Edits to a minibinder against an MBL fold metallo-hydrolase

Target sequence: MIVGLFCTHVNAQSQSLELEAVSVSKNVYSVTSPFYGRPTVENKGWNSNSHFIVTTQGVLVFDTGSSEHIGNAIIAAVKRVTEQPIRWVVNSHSHADHWLGNAAFAKLGAELISTSLSAETMKSDGSVDVKAFFNMTKGATGESTLAIPTSTSPYFW

Starting binder sequence: MTEEEYRRILSIEESPEAKIIAAAYIVALAFEENDSDTLDPDEINEVIEDLAKVFGLTPEEAEELSNAFNKSGLSESDLIALILSFFAEKFF

A model of the two together, with the target as the first chain:
């Protein structure tokens, strides 16, 4: 009955995924992928989760996905819930599906934060990972510019 | 921690934002140290202990965080959301 009514030409037109930010508590949101495992044509590289917290001084984003396309989709999701500027990104580790969206955030002037070991691994592996994800998704992840975190020792006390 | 590293953190000031960034960074250390998309229960407990030391959590606060994690069988991704939520409430 409803298949024709739910025709999604918008999804077929766009390379970008429209990602929803779900509030998990006051000011804290998750952008949760329904997909697990490797990048595929079906998931277009969206196979991991990101989170963000809105503060009075800006937005902190935790992980940026598998591509600049996904990074931009996360940025759009943030902008749908706040006018605060995105100021910080923390990358959990150097697996490609958690940081290859970083360049989208770097273009906004966000500070990119990771451990120094993660940044070193990103530097050595990132170009190969971009190409591998491009091949696995038959081009859906695109050609992402690498943005390696330079804030690798934020110590607090 | 070296004095240079300490001064870098202090240049951000001891704002609630800096504390949230520190909490997120401590979680990132755990993922990188284990080179994994997942953390087992012992690794999660170590994260909670590190957070408790750095932020001076009371035993009740540390237990609350541990119980919230254990209650739902959360994935590692849910761990980040839970930690951000806990520290957002504590600092804001």
């Amino acid at each position: 009955m409803i298949v024709g009514l739910f025709c999604t030409h918008v999804n077929a037109q766009s390379q970008s995924l429209e990602l929803e930010a779900v509030s998990v508590s006051k000011n804290v949101y998750s952008v949760t992928s329904p997909f697990y495992g490797r990048p595929t044509v079906e998931n277009k590289g969206w196979n991991s989760n990101s989170h963000f917290i809105v503060t009075t001084q800006g937005v902190l984003v935790f992980d940026t996905g598998s591509s600049e396309h996904i990074g931009n989709a996360i940025i759009a999701a943030v902008k749908r819930v706040t006018e605060q500027p995105i100021r910080w990104v923390v990358n959990s580790h150097s697996h490609a599906d958690h940081w290859l969206g970083n360049a989208a955030f770097a273009k906004l002037g966000a500070e990119l934060i990771s451990t120094s070991l993660s940044a070193e691994t990103m530097k050595s592996d990132g170009s190969v990972d971009v190409k591998a994800f491009f091949n696995m998704t038959k081009g859906a992840t695109g050609e992402s510019t690498l943005a390696i975190p330079t804030s690798t020792s934020p110590y607090f006390w | 921690m070296t004095e240079e590293e300490y001064r870098r953190i202090l240049s951000i000031e001891e704002s609630p934002e800096a504390k949230i960034i520190a909490a997120a960074y401590i979680v990132a250390l755990a993922f990188e140290e284990n080179d994994s998309d997942t953390l087992d229960p012992d690794e999660i407990n170590e994260v909670i202990e590190d957070l408790a030391k750095v932020f001076g959590l009371t035993p009740e606060e540390a237990e609350e965080l541990s119980n919230a994690f254990n209650k739902s069988g959360l994935s590692e991704s849910d761990l980040i959301a839970l930690i951000l939520s806990f520290f957002a409430e504590k600092f804001f």

The target was an MBL fold metallo-hydrolase from Alteromonadales, possibly a single domain of it. The site centred on strands bearing target Ile53, Leu60, Phe62, Trp88 and Val90, flanked by loops carrying His93, His95 and His98 and by the tail around Pro154. The 92-residue binder laid helices 2 and 5 against the strands and helix 1 beside the tail. All complexes were modelled, and all binding outcomes are predictions rather than measurements.

Under Y6W and Y25V, the predicted affinity fell. Binder Tyr25 had packed against target Ile113, Thr115 and Pro154 and hydrogen-bonded to the Thr152 backbone, whereas the shorter valine, lacking a hydroxyl, met only target Phe156. Neither residue at binder position 6 made steady contact, so losing Tyr25 was the likelier cause.

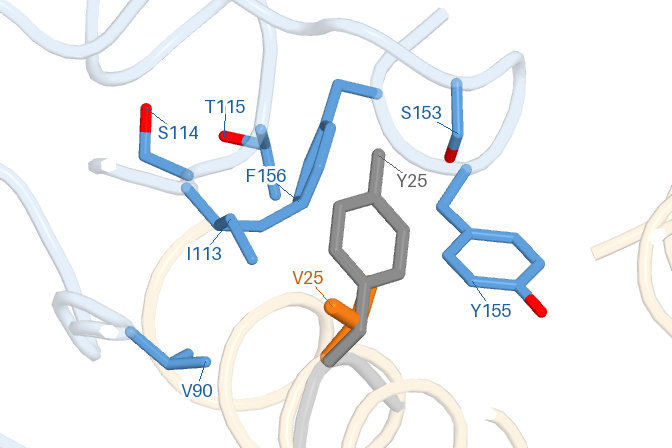
Y25V beside target Ile113, Thr115 and Phe156, with the old side chain gray, the new one orange and target residues blue. Throughout, dashed lines are the polar contacts of just the one model drawn; the description keeps to bonds found in a majority of the models.

Y25R, A28I, D37S and I80Y together gave a large predicted impairment. Binder Arg25 traded the tyrosine's contacts for target Trp157, and Ser37 lost the aspartate's hydrogen bonds to the target's loop histidines. The bulkier binder Ile28 and Tyr80 both pressed on target Ser92, and the pose shifted, perhaps through crowding. No single edit could be blamed.

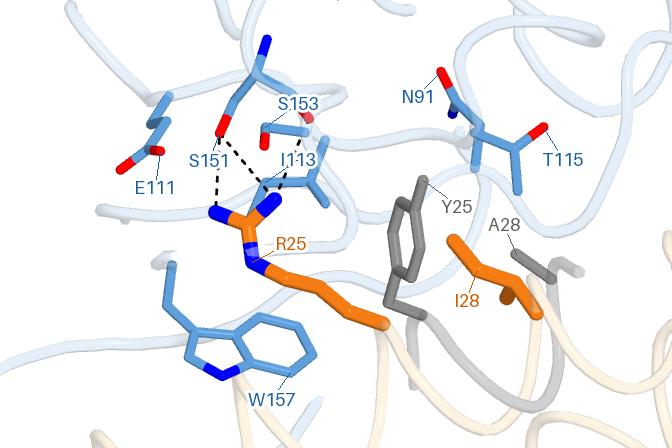
Y25R and A28I among target Asn91, Ile113, Thr115 and Trp157.

The candidate with E5Q, E17K, A28L and A81L was predicted to bind far more weakly. It could not be placed reliably, leaving no new contacts to read. Binder Glu17 had hydrogen-bonded to target Thr55, and Ala28 had rested against target Ser92, so charge reversal and added bulk were plausible causes.

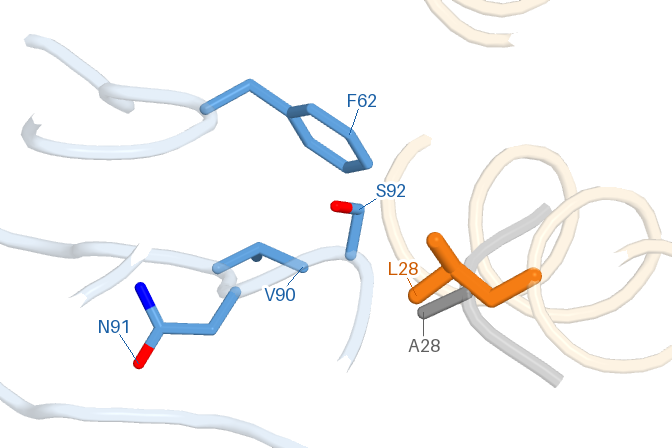
A28L near target Phe62, Val90, Asn91 and Ser92.

With I9L and F92L, computed binding was level with the starting design. Binder Leu9 covered target Pro154 as isoleucine had, while Leu92 kept target Thr55 but let go of Ile53. The aromatic ring appeared dispensable, though neither edit was retained.

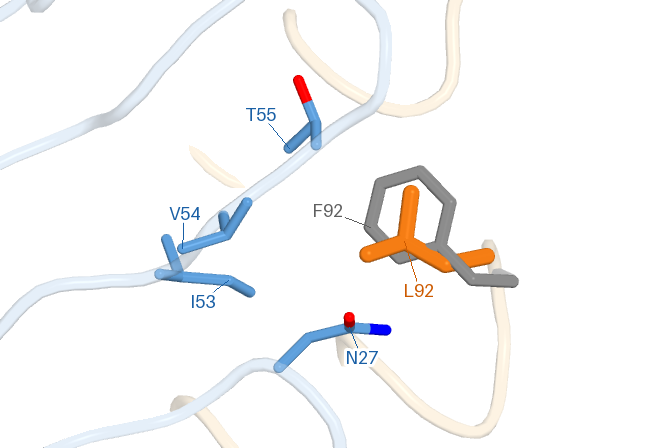
F92L near target Asn27, Ile53, Val54 and Thr55.

The binder bearing R8A, E13P, I20L and F92L was predicted to hold the target better and became the best design so far. Binder Arg8 had only grazed target Ser153, but Ala8 nestled against target Pro154 and Tyr155, which binder Ser11 now also reached. Removing a long, charged side chain may have let helix 1 settle against the tail. Binder Pro13 brushed target Trp157, Leu20 stayed on target Ile53, and Leu92 met target Asn27 and Thr55. Credit belonged to the set, and all four edits were carried forward.

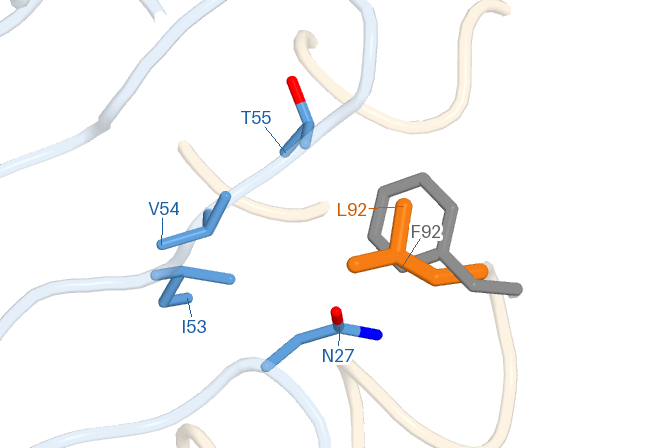
F92L alongside target Asn27, Ile53, Val54 and Thr55.

When L29K, D37G, E76H and I80A were introduced, the modelled complex was weaker. Binder Lys29 gave up most of the leucine's packing on target Thr115, Gly37 lost the histidine hydrogen bonds, and Ala80 kept target Phe62 but not His51. Binder His76 only skimmed the histidines. With several contacts thinned at once, the cause remained open.

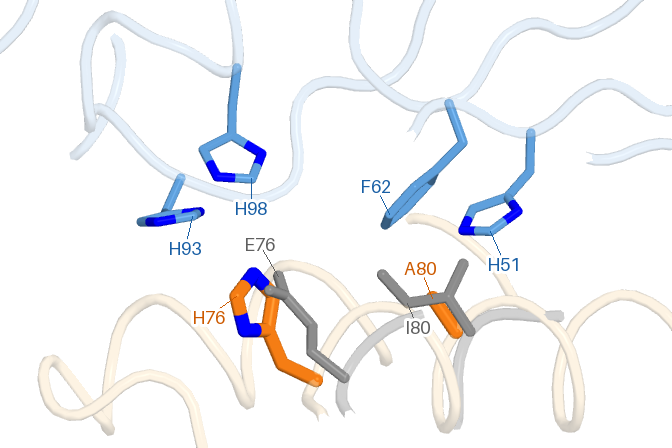
I80A and E76H with target His51, Phe62, His93 and His98.

Under I12P, L74R, E76F and F91Y, the computed affinity dropped. Binder Ile12 had lain against target Pro154 and Trp157, and proline, which also constrains the backbone, held neither. Binder Phe76 gained target Ser92, while positions 74 and 91 stayed clear of the target. The lost nonpolar contact was a plausible explanation.

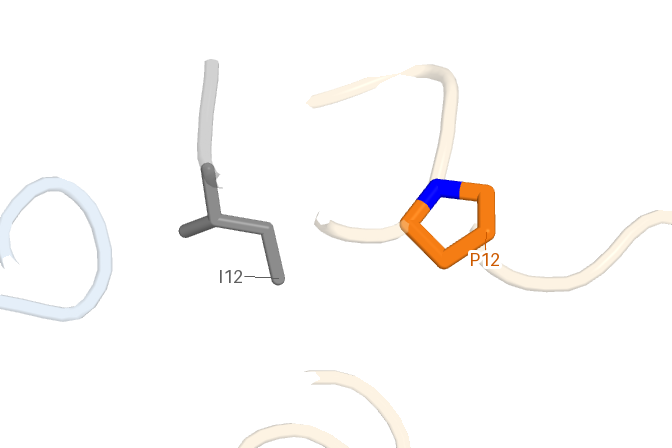
I12P, with the old binder laid onto the new pose and no target residue close enough to draw.

E32D, D37E, E76D and A81P made little predicted difference. Binder Asp32 added hydrogen bonds to target Thr115 and Ser118, and Pro81 packed against target Val24 and His51. Binder Glu37 kept its bonds to target His95 and His98 but not His93, and Asp76 made no steady contact. Losses elsewhere, including the bond from binder Ser77 to target Asn49, may have offset the gains.

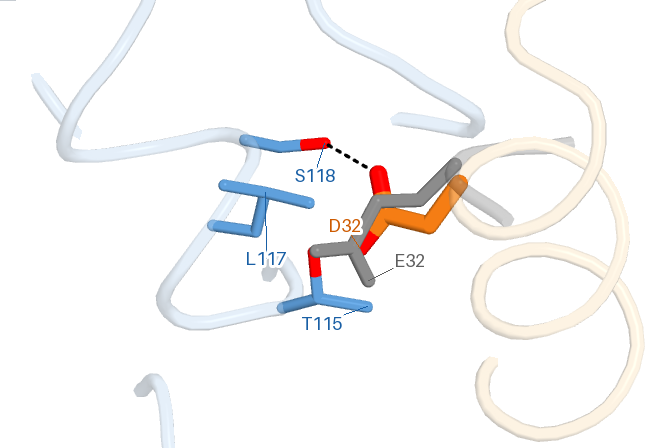
E32D beside target Thr115, Leu117 and Ser118.

The pair D37G and E76H left predicted binding about the same. Binder Asp37's hydrogen bonds to target His93, His95 and His98 vanished, as did the bond from binder Asp35 to His95, and binder His76 made no steady contact. The network may have been worth little because Asp37 also sat near the like-charged target Asp97. This pointed to L29K or I80A, or the combination, in the earlier loss.

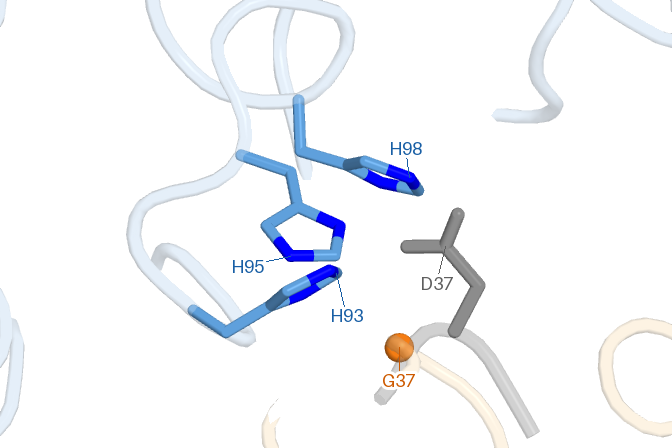
D37G facing target His93, His95 and His98.

For I9L with V47L, the computed outcome was favorable, and both edits entered the best design so far. Binder Leu9 still lay on target Pro154, binder Ile12 lost that contact, and position 47 in helix 3 made no steady contact before or after. The contacts did not explain the gain. Since I9L had appeared in a neutral candidate earlier, an effect of Leu47 within the binder was possible but unproven.

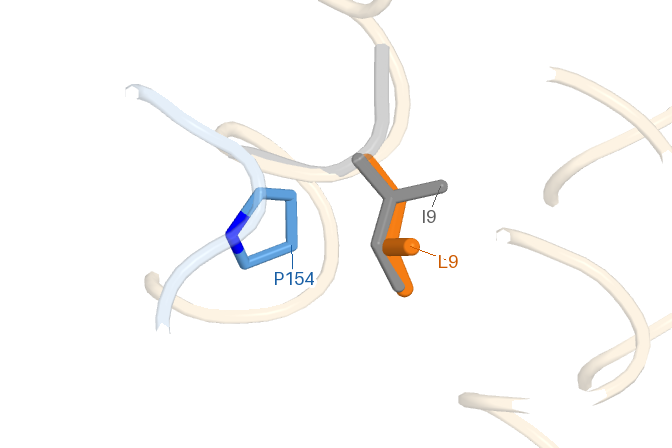
I9L against target Pro154.

The binder bearing I12M and E89D was expected to bind about as well as the best design so far. Binder Met12, also long and nonpolar, preserved the contact with target Trp157, while nearby contacts with the tail reshuffled. Binder Asp89 only grazed target Ser25.

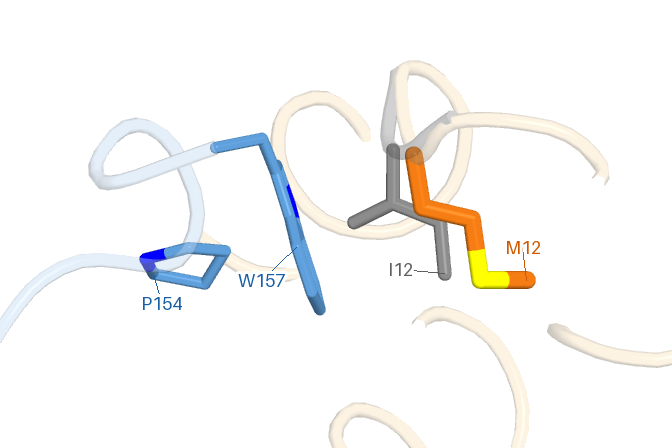
I12M near target Pro154 and Trp157.

When R7Y, I12T, L29A and D37N were introduced, the predicted complex was weaker. Binder Asn37 kept the histidine hydrogen bonds, and position 7 gave up only a glancing contact. However, binder Thr12 lost target Trp157 and Ala29 scarcely reached target Thr115, suggesting that shrinking these nonpolar side chains was costly.

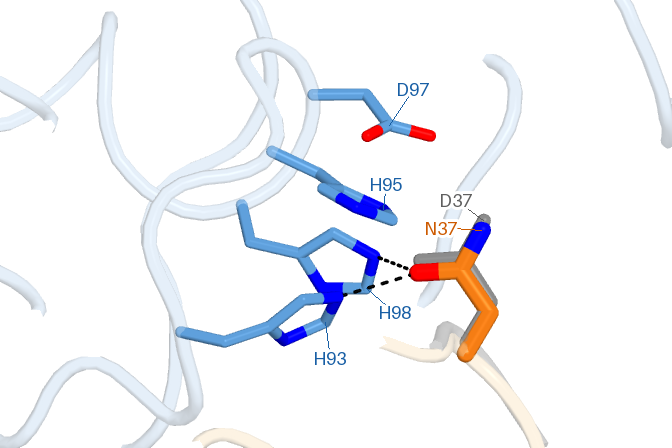
D37N among target His93, His95, Asp97 and His98.

Under L10K and L82V, the modelled affinity barely moved. Neither binder position made steady contact with the target before or after, consistent with tolerance of a new charge and a smaller side chain.

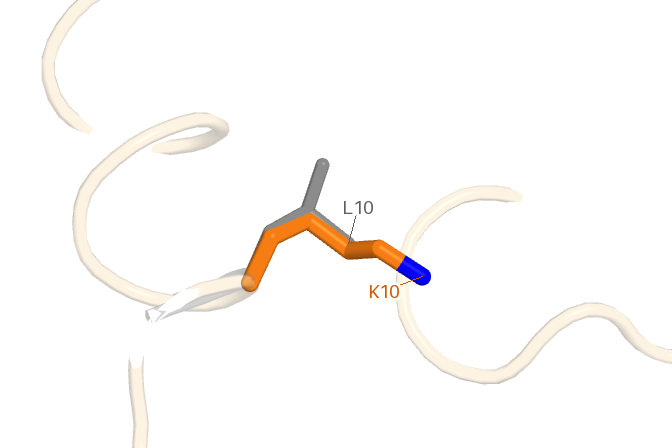
L10K, with no target residue close enough to draw.

E49D with I80A was, by prediction, roughly neutral. Binder position 49 lay off the interface. Binder Ala80 again lost target His51 but kept Phe62, which binder Leu84 now also covered, perhaps compensating. This left L29K the leading suspect in the earlier loss that included I80A, although it was never tested alone.

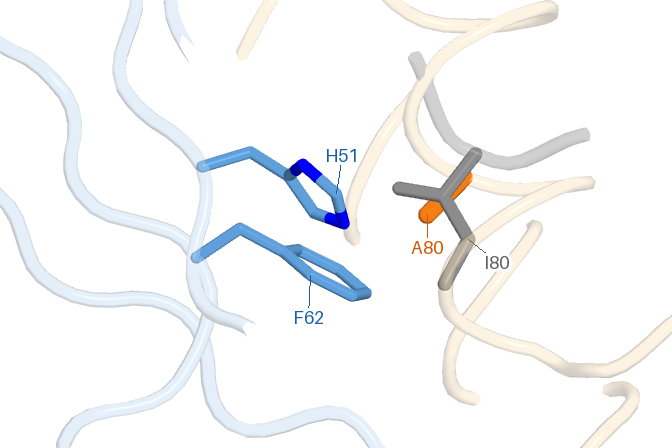
I80A beside target His51 and Phe62.

The combination of A8S and S36Q had little effect on predicted binding. Binder Ser8 kept target Pro154, although it and Ser11 both lost target Tyr155, and binder Gln36 only brushed target His93 and His95. Small size may have mattered more at position 8 than contact with Tyr155.

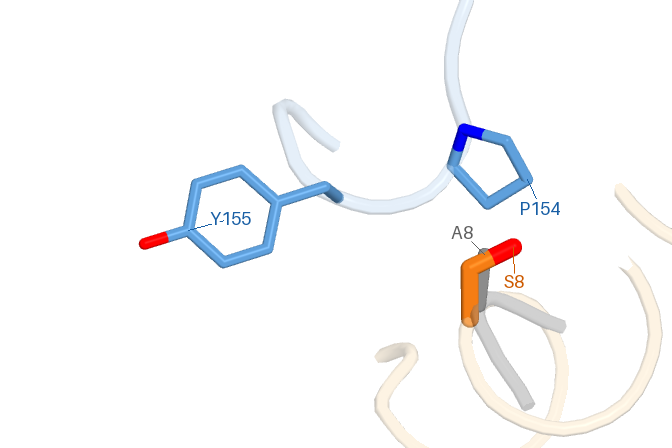
A8S against target Pro154 and Tyr155.

For L20F with A22E, the computed outcome was strongly unfavorable. Binder Phe20 left target Ile53 for Leu60 and Trp88, and binder Glu22 lost the alanine's slight contact with target Trp157. The pose shifted, and binder Ala8, Ser11 and Ile12 lost contacts with the tail, despite a new salt bridge from binder Glu17 to target Arg87. The ring may have been too bulky, or the charge unwelcome near the tryptophan.

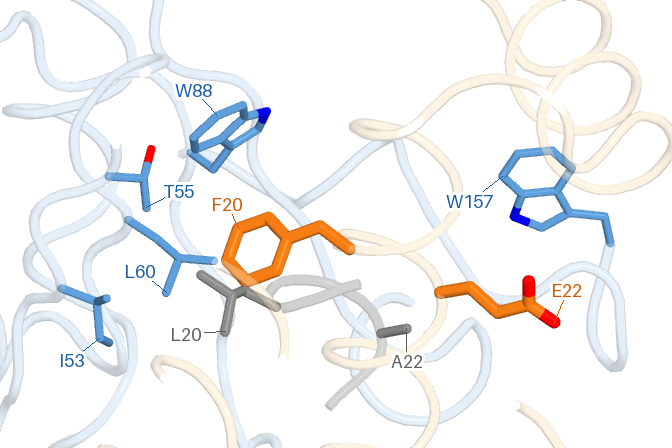
L20F and A22E among target Ile53, Thr55, Leu60, Trp88 and Trp157.

The binder bearing L20M and E32A was predicted to match the best design so far. Flexible binder Met20 stayed on target Ile53, and binder Ala32 exchanged target Leu117 for Thr115. The acid at position 32 therefore seemed unnecessary.

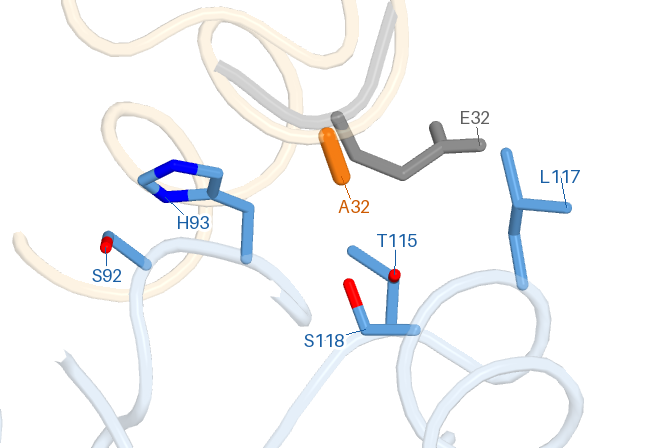
E32A near target Thr115, Leu117 and Ser118.

When L9Y, E17K, A22L and L29K were introduced, the modelled complex was much weaker. Binder Lys17 stayed on target Thr55 and bonded to Thr56 but lost Gln57 and Trp88. Binder Tyr9 added target Trp157 while Ala8 and Ser11 lost the tail, Leu22 made no steady contact, and Lys29 still lay on target Thr115. Both candidates containing E17K fell sharply, possibly through repulsion from target Arg87, but the edit was never isolated.

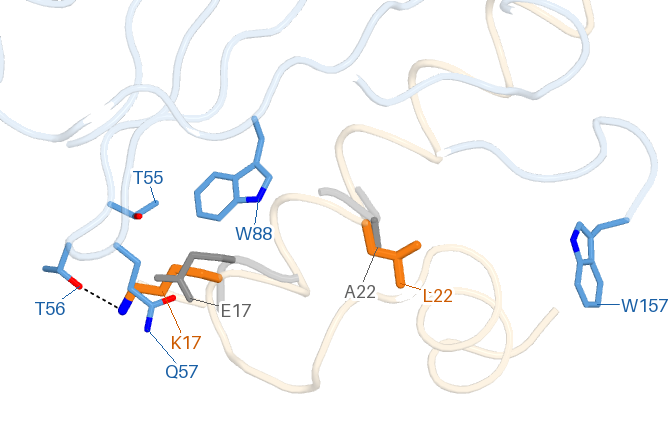
E17K and A22L with target Thr55, Thr56, Gln57, Trp88 and Trp157.

The overall best design carried R8A, I9L, E13P, I20L, V47L and F92L. It was predicted to bind better than the start, with a confidently modelled interface.

Final binder sequence: MTEEEYRALLSIPESPEAKLIAAAYIVALAFEENDSDTLDPDEINELIEDLAKVFGLTPEEAEELSNAFNKSGLSESDLIALILSFFAEKFL

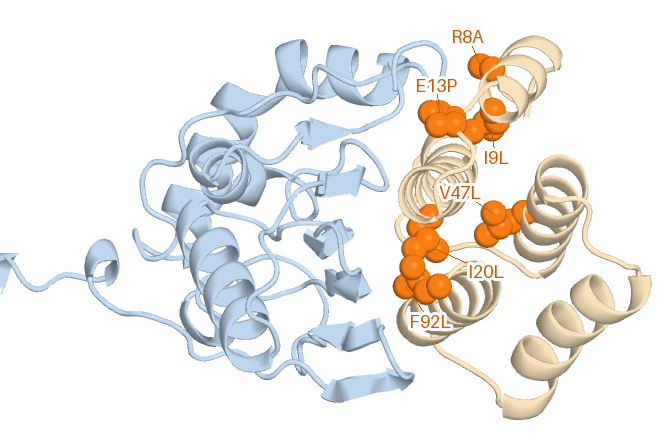
The final complex, with the target pale blue, the binder pale orange and side chains that differ from the start as orange spheres.

The predictions favored a largely nonpolar helix 2 over the target's strands, with binder Leu20 or Met20 on target Ile53, Ile21 on Leu60 and Trp88, Ala24 on Phe62 and Val90, and a small Ala28 on Ser92. They also favored keeping binder Glu17 beside target Trp88, Tyr25 for its packing and hydrogen bond to the Thr152 backbone, and Leu29 on Thr115. The target's tail suited a small residue at binder position 8, leucine at 9, and isoleucine or methionine at 12. Binder positions 32, 37 and 80 were more forgiving, and hydrogen bonds to the histidines showed no clear benefit.

The changes to avoid, each inferred from candidates with several edits, were replacing binder Tyr25 or Leu29, enlarging Ala22 or Ala28, and placing lysine at 17, phenylalanine at 20, or proline or threonine at 12.